Student: The target is a GntR family transcriptional regulator from Alphaproteobacteria: MERNGTSSRESTGQRIESALRDDIAAGQLEPGERLDETKLAERFAVSRTPVREALSRLTAQGVLVAGEKRGVRVAQYSREELAQMFEAMQEIESICARLANQRLTLLARAEIEAAQESCKAAAAANDRLAYIHANEALHMSIYRATDNPYIRDLASDFRRKTGPFRAKKLETKADLDASVLSHEELLAKIFSGDSQVAVDGMRKHMTESFMRVLAVNN

The starting binder is a nanobody, numbered sequentially along its chain: QLQLVESGGGLVQAGGSMRLSCAASGTIRNYIMGWHRQAPGKQRELVARILLGMTEYDDSVKGRFTISRDNTKNTVYLQMNSLKVEDTAVYYCAAVNLNDLTDEGPYSYWGQGTQVTVSS

How does it sit?

Tutor: Every structure and outcome here is a computed prediction, not an assay result. The binder lies against two helical stretches of the target. In CDR2, Leu51, Leu52 and Met54 cover a patch around target Ala83 and Glu87. In CDR3, Leu98, Asn99 and Leu101 make backbone hydrogen bonds to target Arg79. CDR1 touches target Glu80 and Met211.

Student: Does Gly53Leu improve binding to the target?

Tutor: No, it is predicted to make binding worse. The binder's Gly53 hydrogen bonds through its backbone to target Glu87, and with leucine no reliable pose emerges. A bulky, greasy group probably suits this polar spot poorly.

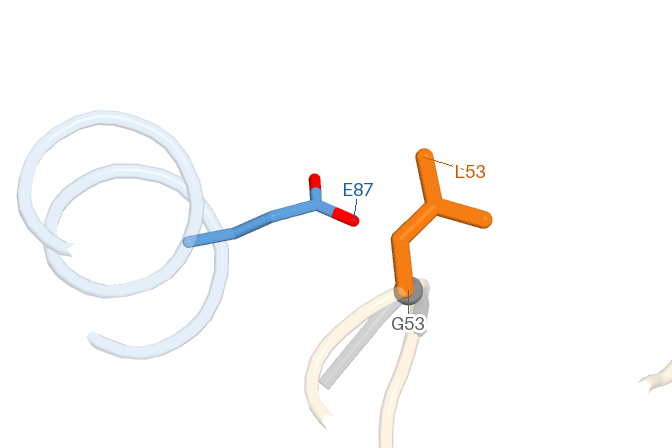
Gly53Leu beside target Glu87, with the old side chain gray, the new one orange and target residues blue, as in all close-ups. Throughout, dashed lines are the polar contacts of just the one model drawn; the text counts only contacts that most of the models share.

Student: Verdict on Leu52Ile?

Tutor: Strongly detrimental, in the prediction. Leu52 rests against target Ala83, Gln84 and Glu87, whereas the isoleucine variant cannot be placed with confidence. Isoleucine is the same size but branches nearer the backbone, so shape seems to matter here.

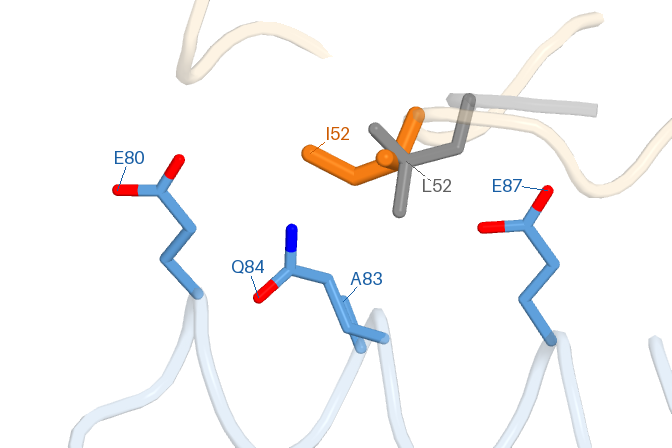
Leu52Ile with target Glu80, Ala83, Gln84 and Glu87.

Student: Can you tell me whether Asn30Gly with Leu101Thr improves affinity?

Tutor: No, predicted affinity drops sharply. Asn30 lies against target Glu80, and Leu101 against target Leu214 and Ala215. The variant has no dependable pose. Both changes shrink side chains and may remove packing, but their effects cannot be separated.

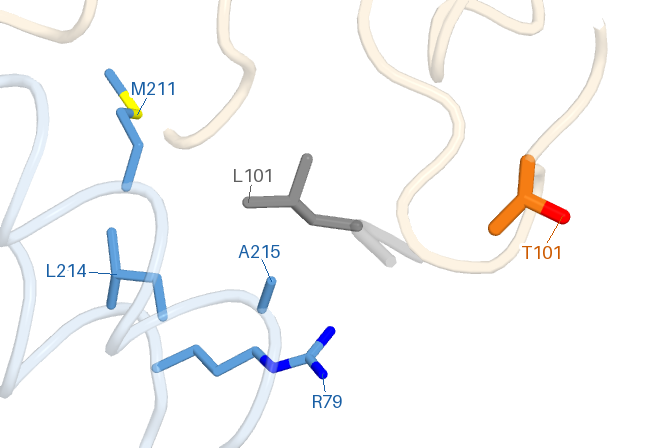
Leu101Thr, laid onto the earlier design's pose, with target Arg79, Met211, Leu214 and Ala215.

Student: How does Gly53Ser alter the interaction?

Tutor: The modelled interaction is enhanced. Serine keeps the backbone hydrogen bond to target Glu87 and adds another from its side chain. A small hydroxyl is a natural partner for a carboxylate, which probably explains why it succeeds where leucine fails. Elsewhere, binder Ile32 leaves target Met211, and binder Asp59 loses its salt bridge to target Lys204. This variant becomes the incumbent, the design that further changes build on.

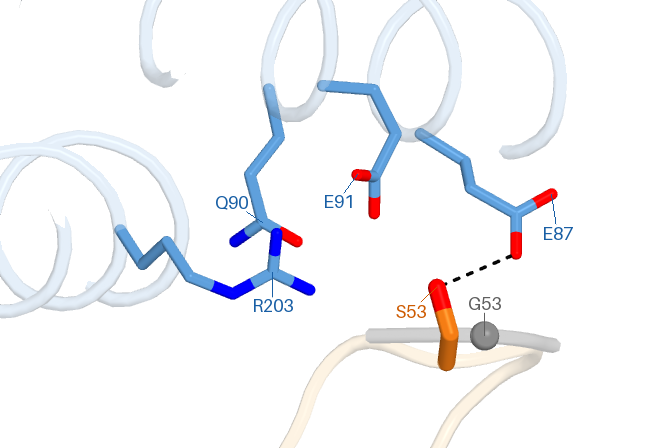
Gly53Ser with target Glu87, Gln90, Glu91 and Arg203.

Student: Does Leu52Ser with Met54Trp make the binder stick better?

Tutor: No, predicted binding is far worse. Leu52 covers target Ala83, Gln84 and Glu87, while Met54 meets target Phe86, Glu87 and Phe210. No convincing pose remains. Serine may leave a gap, or tryptophan may crowd the helices.

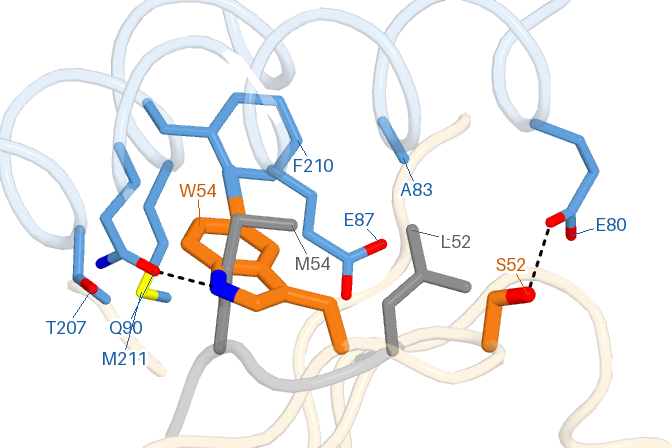
Met54Trp and Leu52Ser with target residues including Ala83, Glu87, Thr207 and Phe210.

Student: Does Leu52Asn with Ser53Ala improve binding?

Tutor: No, it is computed to make binding much worse, and the binder's placement becomes uncertain. Asparagine puts a polar amide where leucine packs against target Ala83, and alanine lacks the hydroxyl that bonds to target Glu87. Either could be responsible.

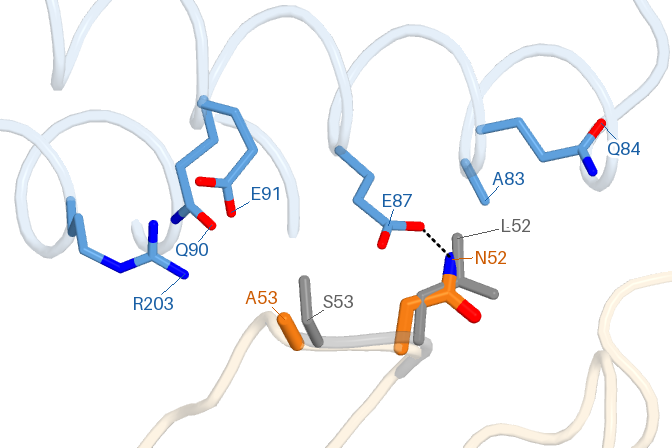
Leu52Asn and Ser53Ala with target residues including Ala83, Gln84 and Glu87.

Student: Verdict on Asn30Val?

Tutor: Neutral, as predicted, so the incumbent keeps Asn30. Valine leans on target Glu80 just as asparagine does, suggesting that this contact does not need an amide.

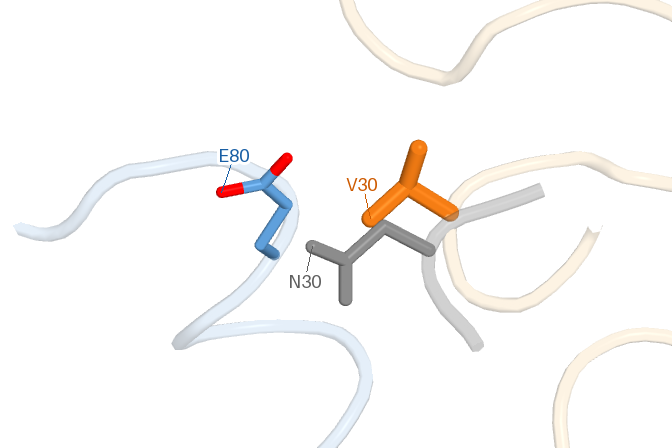
Asn30Val beside target Glu80.

Student: Can you tell me whether Leu101Phe with Asp103Glu improves affinity?

Tutor: Yes, predicted affinity improves, and both changes are carried forward. Phe101 keeps the backbone bond to target Arg79 and the packing on Leu214 and Ala215, and also reaches target Met211. Glu103, like the aspartate in this trial's parent, only grazes the target. Binder Leu51 shifts from target Met211 to Phe210, and binder Met54 gains target Thr207. The ring plausibly covers the hydrophobic patch better, though the trial does not isolate it.

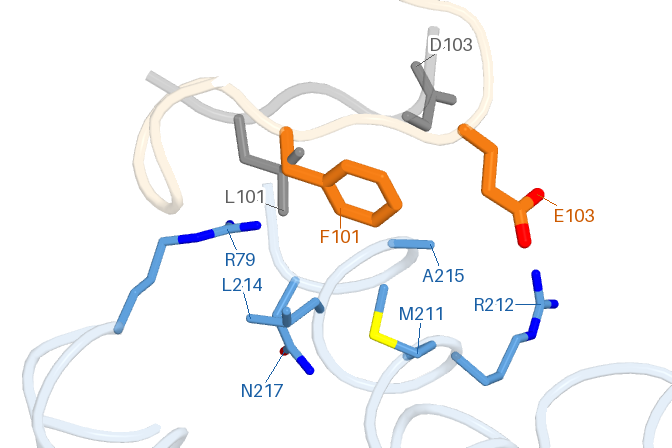
Leu101Phe and Asp103Glu with target residues including Arg79, Met211, Arg212, Leu214 and Ala215.

Student: How do Glu56Val and Glu103Val together alter the interaction?

Tutor: The modelled interaction is diminished. Binder position 56 trades target Thr207 for Met211, and Val103 settles against target Ala215, which glutamate only brushes. These contacts do not explain the decline.

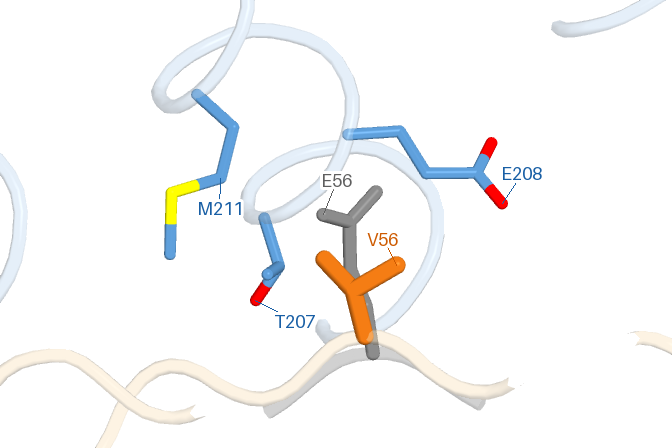
Glu56Val with target Thr207, Glu208 and Met211.

Student: Does Leu98Glu make the binder stick better?

Tutor: No, binding is expected to be far worse. Leu98 bonds through its backbone to target Arg79 and nestles among Arg79, Glu80 and Leu214. The variant finds no trustworthy pose, perhaps because a carboxylate is unwelcome between an acidic residue and a hydrophobic one.

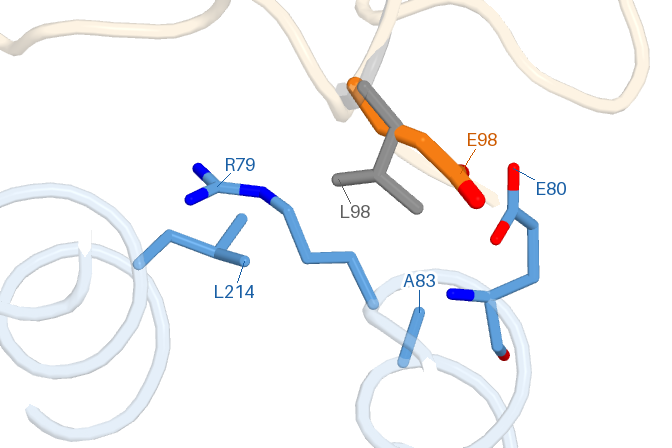
Leu98Glu, laid onto the earlier design's pose, with target Arg79, Glu80, Ala83 and Leu214.

Student: Does Arg49Val with Ser53Asn improve binding?

Tutor: No, it makes predicted binding much worse. The short valine scarcely reaches target Met211, where arginine packs. Asn53 keeps the backbone bond to target Glu87 but lacks serine's side-chain bond. Binder Met54 also leaves target Glu87, and binder Glu56 leaves target Thr207. Both changes may contribute.

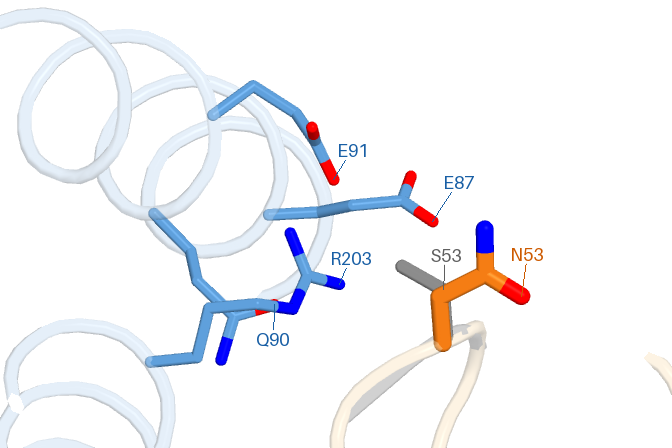
Ser53Asn with target Glu87, Gln90, Glu91 and Arg203.

Student: Verdict on Glu103Trp?

Tutor: Detrimental, in the prediction. Tryptophan turns a glancing contact with target Ala215 into packing, but binder Glu56 loses target Thr207, and binder Asn99 loses its hydrogen bond to target Glu80. Fitting the large ring may nudge the rest of the interface.

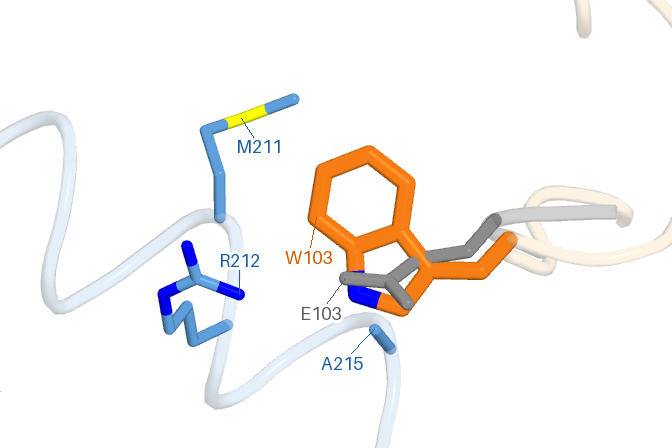
Glu103Trp with target Met211, Arg212 and Ala215.

Student: Can you tell me whether Arg49Met with Pro106Glu improves affinity?

Tutor: Yes, computed affinity improves, and the pair joins the incumbent. Met49 lies against target Met211 as arginine does, while binder position 106 has no consistent target contact before or after. An uncharged chain may suit that methionine better, or Glu106 may affect the loop's shape, but the contacts do not settle it.

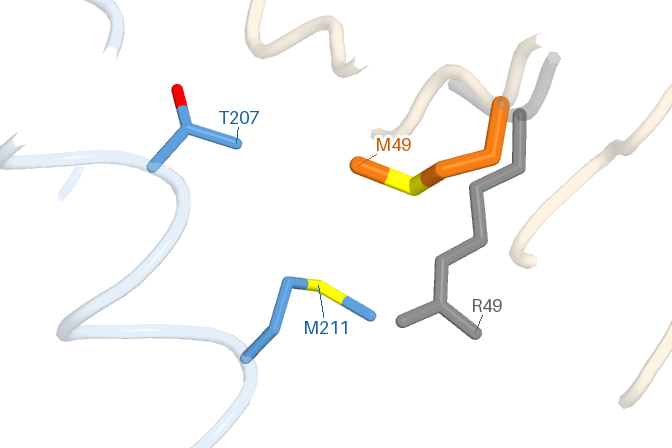
Arg49Met with target Thr207 and Met211.

Student: How do Phe101Leu and Glu103Asp together alter the interaction?

Tutor: The predicted interaction is diminished. Leu101 holds target Arg79 and Leu214 but gives up Met211 and Ala215. In the incumbent, Glu103 now has a salt bridge to target Arg212 and a backbone bond to Ala215, and the shorter aspartate makes neither. Binder Leu51 and Leu98 also lose some packing, although Asn30 gains a hydrogen bond to target Glu80. Reach seems to matter for this pair.

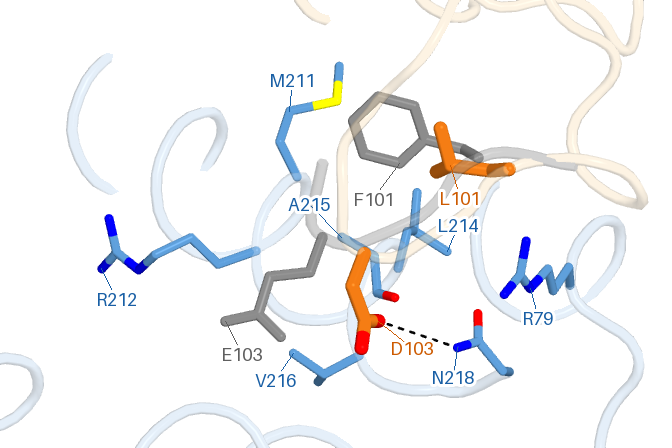
Phe101Leu and Glu103Asp with target residues including Met211, Arg212, Leu214 and Ala215.

Student: Does Thr102Asp make the binder stick better?

Tutor: No, predicted binding stays roughly where it is, and Thr102 remains. Threonine skims target Ala215 and Asn218. Aspartate rests more fully on Asn218, and binder Glu103 gains target Val216, but these peripheral contacts apparently add little.

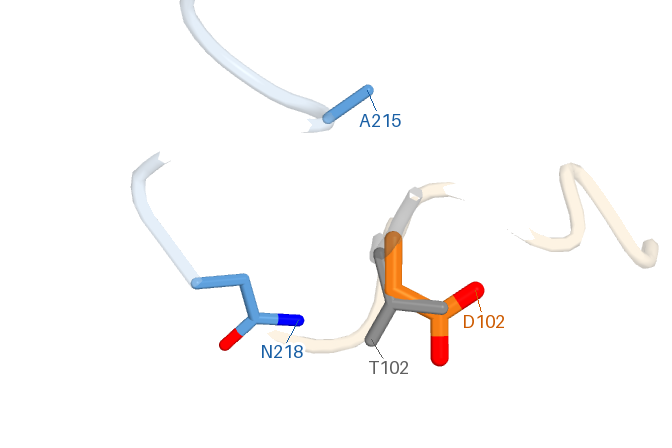
Thr102Asp with target Ala215 and Asn218.

Student: Does Leu98Asn improve binding?

Tutor: No, it is predicted to make binding far worse. Asparagine keeps contact with target Arg79 and Leu214, even adding a hydrogen bond to the Arg79 backbone, but no longer packs against Glu80. That target glutamate also swaps its hydrogen bond from binder Asn99 to Asn30. As with Leu98Glu, burying a polar group in leucine's place may cost more than it returns.

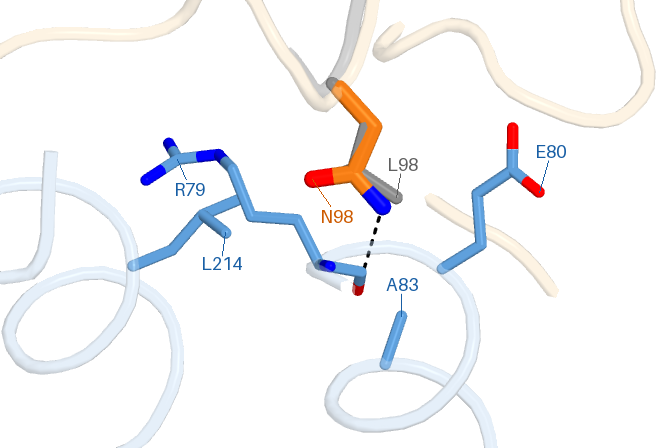
Leu98Asn with target Arg79, Glu80, Ala83 and Leu214.

Student: Verdict on Ser53Arg with Leu98Tyr?

Tutor: Heavily detrimental, as modelled, with no credible pose. The changes remove the serine that bonds to target Glu87 and the leucine that fits among target Arg79, Glu80 and Leu214. Either replacement may be too large.

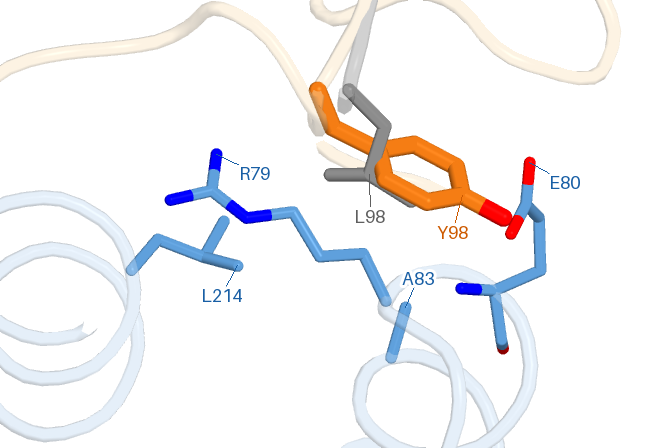
Leu98Tyr, laid onto the earlier design's pose, with target Arg79, Glu80, Ala83 and Leu214.

Student: Can you tell me whether Asn99Asp with Phe101Tyr improves affinity?

Tutor: No, predicted affinity is about steady, so the incumbent stands. Tyr101 reproduces phenylalanine's contacts. Asp99 loses the hydrogen bond to target Glu80 and only brushes Arg79. Binder Leu98 also slips off Glu80, while binder Asn30 gains a bond to it, possibly compensating.

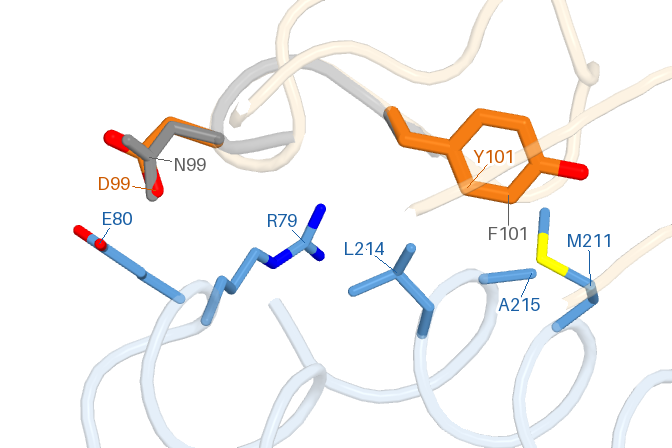
Phe101Tyr and Asn99Asp with target Arg79, Glu80, Met211, Leu214 and Ala215.

Student: Which design ranks best overall?

Tutor: The one carrying Arg49Met, Gly53Ser, Leu101Phe, Asp103Glu and Pro106Glu. It ranks far above the start, and its predicted interface is moderately confident.

Its sequence is: QLQLVESGGGLVQAGGSMRLSCAASGTIRNYIMGWHRQAPGKQRELVAMILLSMTEYDDSVKGRFTISRDNTKNTVYLQMNSLKVEDTAVYYCAAVNLNDFTEEGEYSYWGQGTQVTVSS

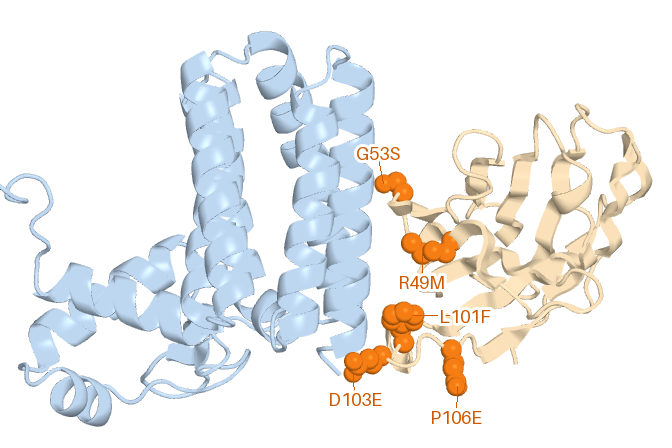
The whole final complex, with the target pale blue, the binder pale orange and side chains that differ from the start as orange spheres.

Student: What does this target want from a binder?

Tutor: In CDR2, the predictions favor leucine at 52 against target Ala83, Gln84 and Glu87, and a small hydrogen-bond donor, serine, at 53 for Glu87, with binder Met54 packing alongside. In CDR3, they favor leucine at 98, beside the backbone bonds to target Arg79.

On the evidence of paired changes, they also favor an aromatic ring at 101 over target Met211, Leu214 and Ala215, glutamate at 103 within reach of target Arg212, and binder Met49 together with Glu106. Binder positions 30 and 102 tolerate valine and aspartate respectively, without gain.

They argue against reshaping Leu52, putting bulk at 53, making 98 polar, placing tryptophan at 103, or replacing both Glu56 and Glu103 with valine. An extra contact alone is not enough: the predictions favor side chains whose size and polarity suit their site.